Substitutions in a minibinder against the molybdopterin synthase sulfur carrier subunit

The target was the molybdopterin synthase sulfur carrier subunit from Eurotiomycetidae.

Target sequence: MTGPANNPRTGIGRQTPTSSSSHNLHSKAMATHSSNPVSQGTFTIHYFATASQFTTKNTECLPAPLPLAQLSPLLEERYPGIREKVLVSCGVSLDGEYVDVEEDAQTIIQAGSEVAIIPPVSSG

Starting binder sequence: PEYGYLVRFLDGNGNEIKLLMFYYDKDDPNPKYSSKEEMFEDMERRIEETKKKYNVARVMRFRMPKDKMLAIYQILQ

The two are predicted to dock like this:
Amino acid sequence: MTGPANNPRTGIGRQTPTSSSSHNLHSKAMATHSSNPVSQGTFTIHYFATASQFTTKNTECLPAPLPLAQLSPLLEERYPGIREKVLVSCGVSLDGEYVDVEEDAQTIIQAGSEVAIIPPVSSG
Amino acid sequence: PEYGYLVRFLDGNGNEIKLLMFYYDKDDPNPKYSSKEEMFEDMERRIEETKKKYNVARVMRFRMPKDKMLAIYQILQ
Repeated sequence: MTGPANNPRTGIGRQTPTSSSSHNLHSKAMATHSSNPVSQGTFTIHYFATASQFTTKNTECLPAPLPLAQLSPLLEERYPGIREKVLVSCGVSLDGEYVDVEEDAQTIIQAGSEVAIIPPVSSG
Repeated sequence: PEYGYLVRFLDGNGNEIKLLMFYYDKDDPNPKYSSKEEMFEDMERRIEETKKKYNVARVMRFRMPKDKMLAIYQILQ
């Protein structure tokens, strides 16, 4: 029996671990690949200037989805006083677009989104 | 409403390196740009230049009403 060529060589490449670039593949939205992040999980918030000083953070992850109207109460619960001392005068940006937290109440912050708290210039 | 762009550059630690502002307003008595397209071209050019000059890990673009943007930018000039 002459069989056609058998190629029993299964390409056992050593399971070359994809190099460190596979680090955090399944949940890291901020170093994003081309593929979309998951729709549930967290969004990232960025604090600038006095907001960063008040929270002692440049950035953090918060649970998503979150209605935009719930952002200010959520931050006040975590950082008492932030609403009156910081947020009342801040711009808020969602994925690079200015939003009005009260007028855009129906907007939902999705997992993988980026929010920024942008205080005005200080007034002395 | 008139809109502009606030562009923030962050280093690897999340610290702000630089802040730039861009807007087009056809009614400005001293306009910097002839068109919105010219503004966007300058913005992208300046972003590329800044990334080459500084150790930039992140560029963030914020589109916002011009009056909000100018209030933020005035102190940093």

All structures and outcomes described here were predicted by computation, and none was measured in an experiment.

Round 1 made two substitutions in the starting binder: R to H at position 61, in the third strand, and I to W at position 75, in a loop. R61 had grazed target G96, while I75 had rested against target V121 and S122. The bottom line on this pair was poorer predicted binding, and the starting design remained the current lead. H61 only brushed target G13 and G96, and W75 kept just a faint contact with target S122. The binder shifted, moving its I72 from target I118 to P120. The bulky tryptophan may have fitted poorly, although its effect could not be separated from that of the histidine.

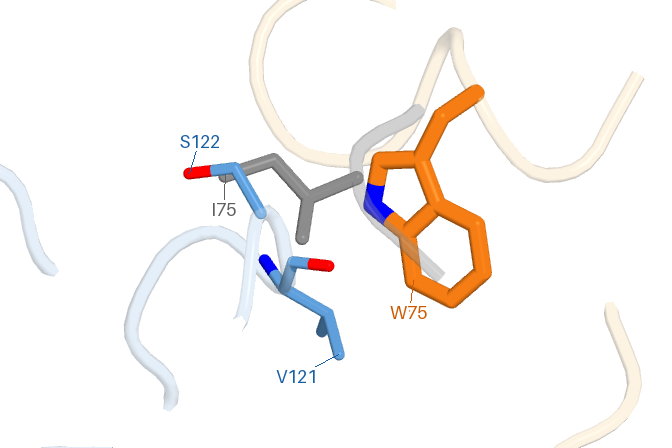
I to W at position 75 near target V121 and S122, with the earlier binder overlaid on the new pose, the old side chain in gray, the new one in orange and target residues in blue. Throughout, dashed lines are the polar contacts of just the one model drawn; the text goes by what most predictions agree on, which may be fewer bonds.

Round 2 evaluated L to R at position 19, a second-strand site with no steady target contact. This binder was predicted to bind far more weakly than the current lead and was dropped. It could not be placed on the target with confidence, so there were no reliable contacts to explain the loss.

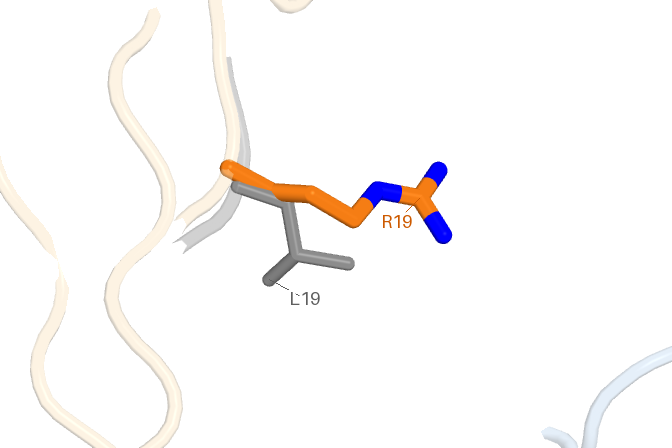
L to R at position 19, with the variant overlaid on the earlier pose and no target residue near enough to draw.

Round 3 changed R to Y at position 8, in the first strand, where the arginine had lain against target F48. If this substitution went ahead, the models indicated, the current lead would be far outperformed as a binder. Y8 kept the contact with target F48 and also reached target I118. An aromatic ring probably covered these two hydrophobic side chains better than a flexible, charged arginine could. This variant became the current lead.

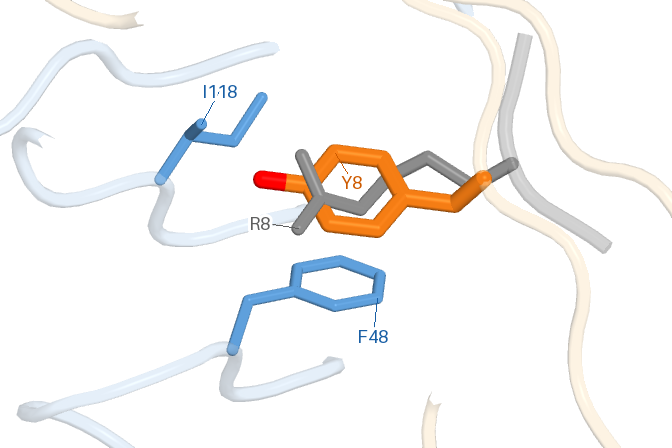
R to Y at position 8, beside target F48 and I118.

Round 4 tried M to Y at position 60, a third-strand residue that sat against target H46. Assuming the binder acquired this tyrosine, the complex was expected to be much less stable, so M60 stayed. Y60 touched both H46 and F48 on the target, but the binder moved, losing the hydrogen bond from its N15 to target N58 and the salt bridge from its R58 to target E114. Binder I72 picked up target P120. Accommodating a rigid ring in place of a pliable methionine seemed to cost more in polar interactions than it returned in packing.

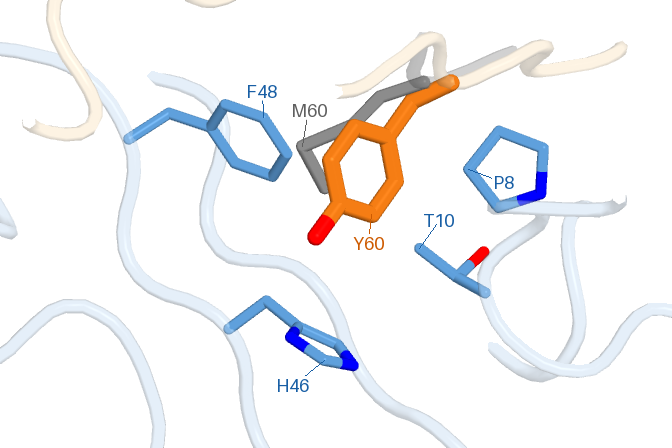
M to Y at position 60 with target P8, T10, H46 and F48, the earlier binder overlaid on the new pose.

Round 5 changed R to K at position 61, where the arginine only skimmed target G96. Our calculations indicated that the substitution was roughly neutral toward complex formation, and the current lead was retained. K61 made the same glancing contact. Exchanging one long, positive side chain for another presumably mattered little at such a lightly engaged site.

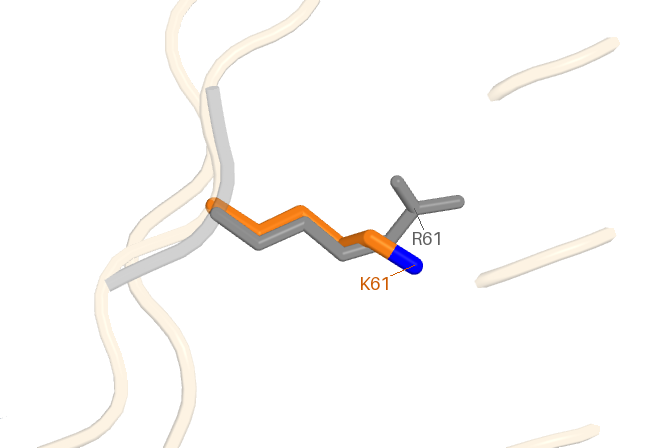
R to K at position 61, with no target residue close enough to show.

Round 6 combined L to I at position 6, Y to H at position 8 and K to Y at position 68. In the first strand, L6 had brushed target I118 and Y8 had covered target F48 and I118, while the loop residue K68 had leaned on target Y98. The net result was much poorer predicted binding, and all three were discarded. I6 had no steady contact, and H8 held only target F48. Y68 met target G91 and hydrogen bonded to the backbone of target G91 and I118, but the pose changed, and binder I72 lost its packing with target I118 and its backbone hydrogen bond to target V121. Reduced hydrophobic cover over target I118 may have outweighed the new bonds.

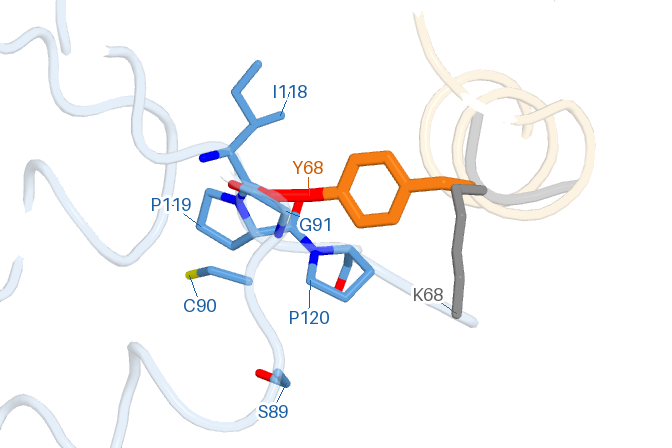
K to Y at position 68 among target S89, C90, G91, I118, P119 and P120, the earlier binder overlaid on the new pose.

Round 7 evaluated L to F at position 6 with K to A at position 68, replacing the residues that grazed target I118 and lay against target Y98, respectively. This binder was modelled as binding far more weakly than the current lead and was set aside. F6 pressed against target I118, and A68 still reached target Y98, but the binder shifted and its I72 left target I118. The larger ring may have displaced I72, or alanine may have given the loop less support.

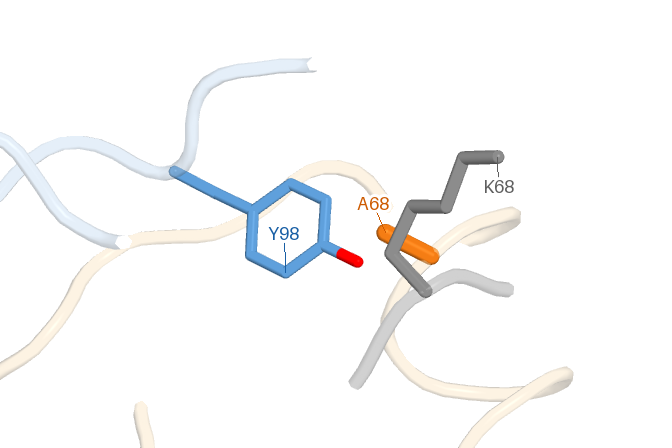
K to A at position 68 beside target Y98, the earlier binder overlaid on the new pose.

Round 8 changed only L to V at position 6, again altering the light contact with target I118. If this substitution went ahead, the current lead was predicted to remain the better binder, so leucine was kept. V6 made no consistent contact with the target. Valine is shorter and branches closer to the backbone, which suggested that leucine's reach or shape was useful even where it touched the target so lightly.

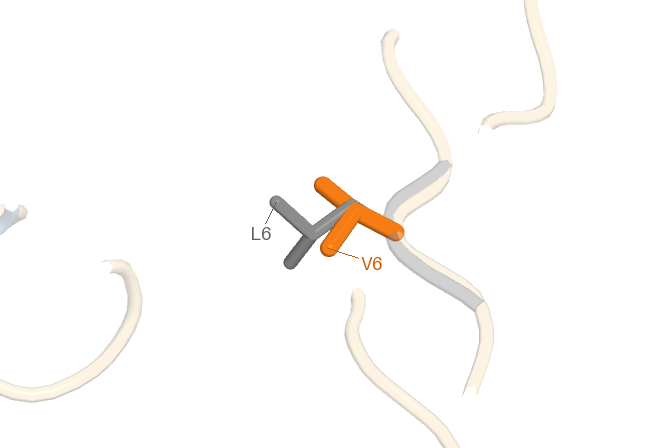
L to V at position 6, with the earlier binder overlaid on the new pose and no target residue near enough to draw.

Round 9 paired L to R at position 19 with L to M at position 70. In the current lead, L19 rested on target V121, while the loop residue L70 had no steady target contact. Assuming the binder acquired both, the complex was expected to be more stable, and the pair was carried forward. R19 still lay against target V121, M70 made no steady contact, and binder I72 gained target G91. These small differences did not clearly explain the gain. The same arginine had fared very badly in round 2, so its effect probably depended on its surroundings, which now included Y8 and M70.

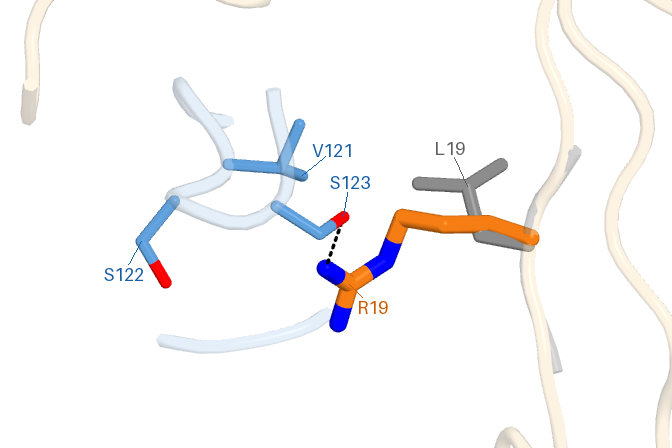
L to R at position 19, near target V121, S122 and S123.

Round 10 introduced L to F at position 6, K to R at position 68 and L to Y at position 76. L6 had skimmed target I118, K68 had contacted target Y98, and the loop residue L76 had lacked a steady partner. Our calculations indicated that the combination disfavored complex formation, and it was not kept. R68 stayed on target Y98 and Y76 reached target P120 and V121, but F6 had no steady contact and binder I72 lost target G91. Every variant that replaced L6 had now fared worse, making that position a plausible, though unproven, source of this loss.

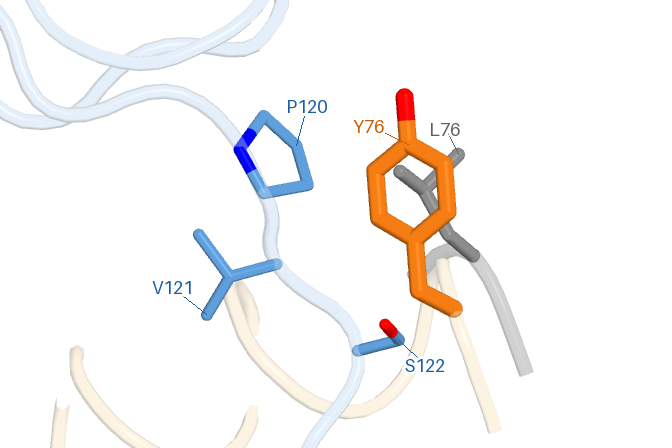
L to Y at position 76, near target P120, V121 and S122.

Round 11 changed G to L at position 4, a first-strand site with no steady target contact. The bottom line was essentially unchanged predicted binding, so the current lead kept its glycine. L4 just reached target V121, and the binder settled differently, with its M64 gaining target G91 and I118 as its I72 lost target G91. The gains and the loss may have roughly cancelled.

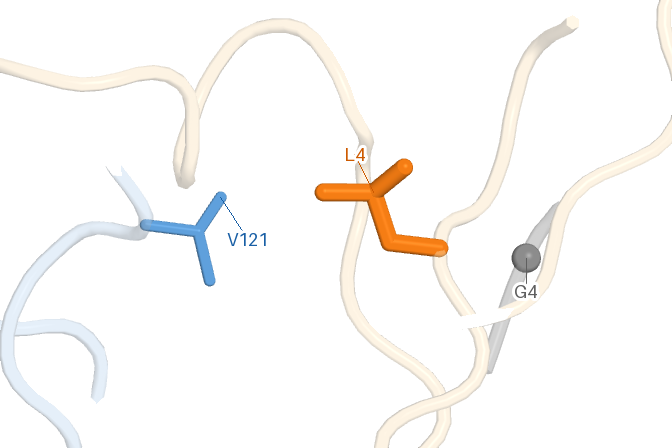
G to L at position 4, near target V121.

Round 12 combined E to Q at position 16, M to E at position 64 and Q to G at position 74. M64, in the third strand, had packed against target Y98. Of the two loop residues, E16 had made no steady contact and Q74 had grazed target V121. On evaluation, this binder was predicted to bind more weakly than the current lead and was dropped. Q16 brushed target F48 and A49, E64 only skimmed target Y98 and I118, and G74 had no steady partner. Binder I72 also left target G91. A carboxylate probably suited the largely nonpolar surface beside position 64 poorly, although that substitution was not tested alone.

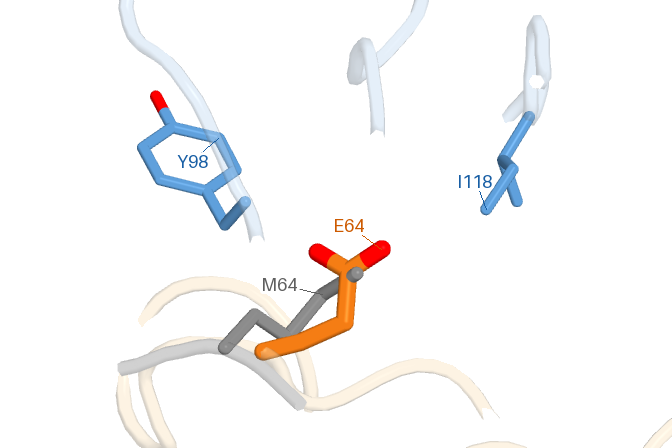
M to E at position 64, beside target Y98 and I118.

Round 13 tried P to M at position 65, in the third strand, with Y to F at position 73, in a loop. P65 had sat against target Y98, and Y73 against target V121. If both went ahead, the current lead was expected to be by far the better binder, so neither was adopted. M65 made no steady contact and F73 scarcely reached target V121. Binder L10 gained target F48, while binder I72 lost target G91. Proline rings often pack well on aromatic rings and also restrain the backbone, so losing P65 could have been costly, as could the looser contact at position 73.

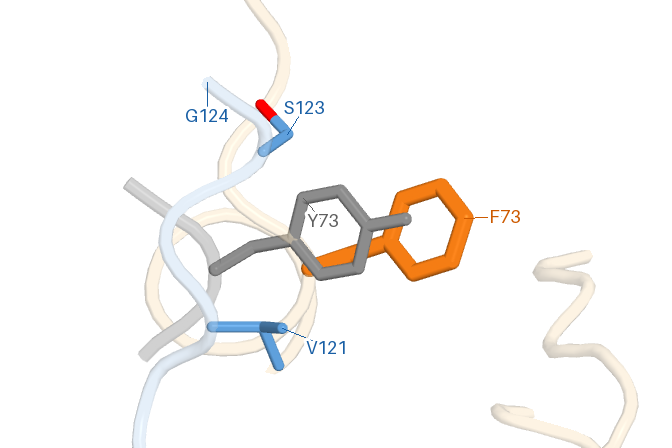
Y to F at position 73, near target V121, S123 and G124.

Round 14 changed E to L at position 2, in a loop, and A to V at position 57, in the third strand. Neither original residue had touched the target consistently. Assuming the binder acquired this pair, the modelled complex would be less stable, and the current lead stood. Neither new side chain made a steady contact, although binder L10 gained target F48. The contacts did not account for the decline.

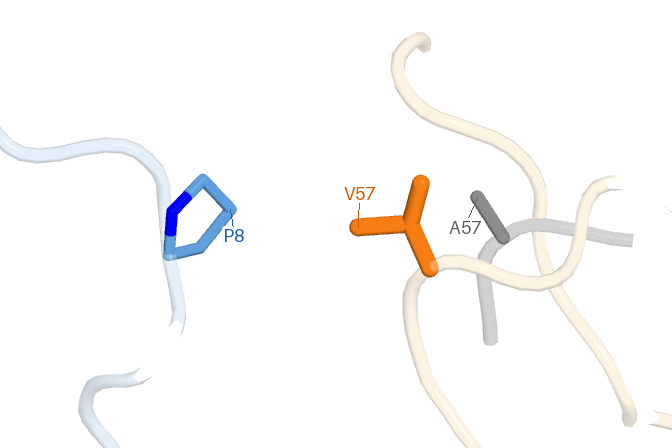
A to V at position 57, with target P8.

Round 15 changed R to E at position 63, in the third strand. R63 had formed backbone-to-backbone hydrogen bonds with target G96 and Y98, while its side chain lay along target E97 and made a salt bridge with it. Our calculations indicated that the substitution strongly disfavored complex formation, and arginine was retained. E63 preserved the backbone bonds but lost both interactions with target E97. The pose shifted, and binder I72 left target G91. Reversing the charge most likely turned an attraction into a repulsion that backbone pairing could not offset.

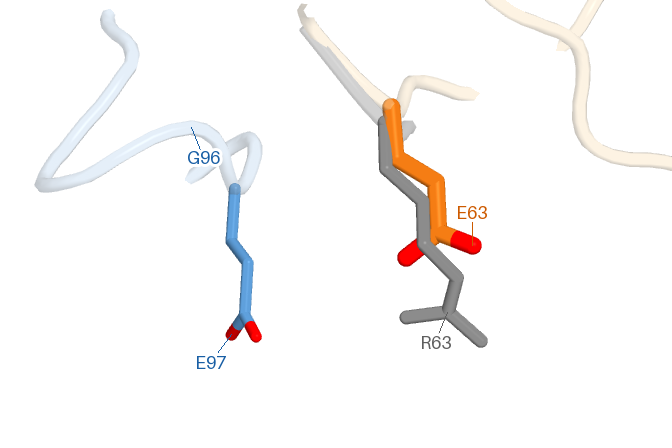
R to E at position 63, beside target G96 and E97.

Round 16 brought together E to L at position 2, G to L at position 4 and A to V at position 57. None of the three original residues had a steady target contact. The bottom line on this trio was improved predicted binding, and it became the current lead. L4 grazed target V121, while L2 and V57 had no steady partners. The binder repositioned, bringing its M21 onto target V121 and its M64 onto target G91 and S93, as its R19 left target V121 and its I72 left target G91. L4 alone had been neutral and the other two together unfavorable, so the benefit appeared to come from the combination, perhaps through the way it seated the binder.

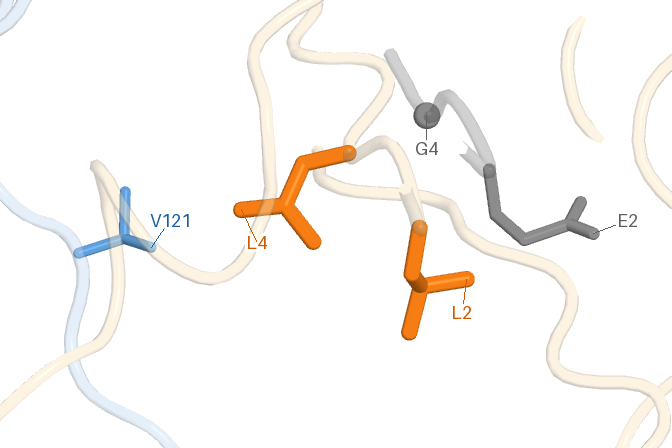
G to L at position 4 and E to L at position 2, with target V121.

The round 16 design was the best overall, with far better predicted binding than the starting binder and a confidently modelled interface. It carried E to L at position 2, G to L at position 4, R to Y at position 8, L to R at position 19, A to V at position 57 and L to M at position 70.

Final binder sequence: PLYLYLVYFLDGNGNEIKRLMFYYDKDDPNPKYSSKEEMFEDMERRIEETKKKYNVVRVMRFRMPKDKMMAIYQILQ

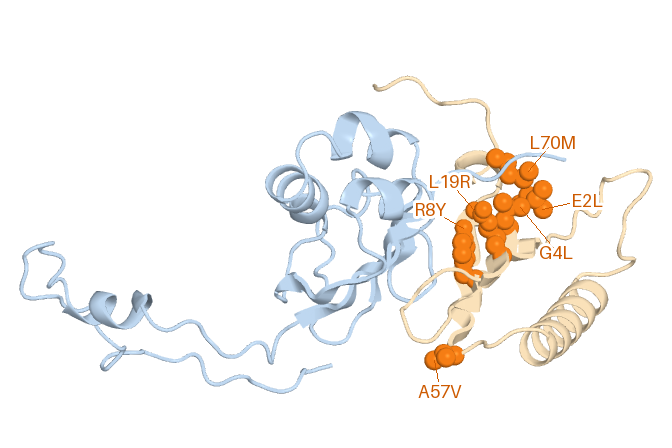
The whole final complex, with the target in pale blue, the binder in pale orange and the side chains that differ from the start as orange spheres.

Taken together, the predictions favored a binder that covered target F48 and I118 with aromatic side chains, supplied by Y8 and the unchanged F62. Along the third strand, they favored methionine over tyrosine at position 60 against target H46, and a positive side chain at position 63 facing target E97, with backbone pairing to target G96 and Y98. Binder M64, P65 and K68 gathered around target Y98, and M64 and M69 gave nonpolar cover to target G91 and I118. In the final model, hydrophobic L6, M21 and M70 lay against target V121, which also formed a backbone hydrogen bond with binder M69. Further polar links joined binder R58 to target E114, and binder N13 and N15 to target N58.

The predictions argued against a negative charge at position 63, a bulky ring at position 60 and shortening L6 to valine. Less certainly, because the substitutions came in groups, they also argued against replacing M64, P65, K68 or I75. They favored extra hydrophobic contact that left the existing polar links intact, and substitutions away from the main contacts were best judged in combination.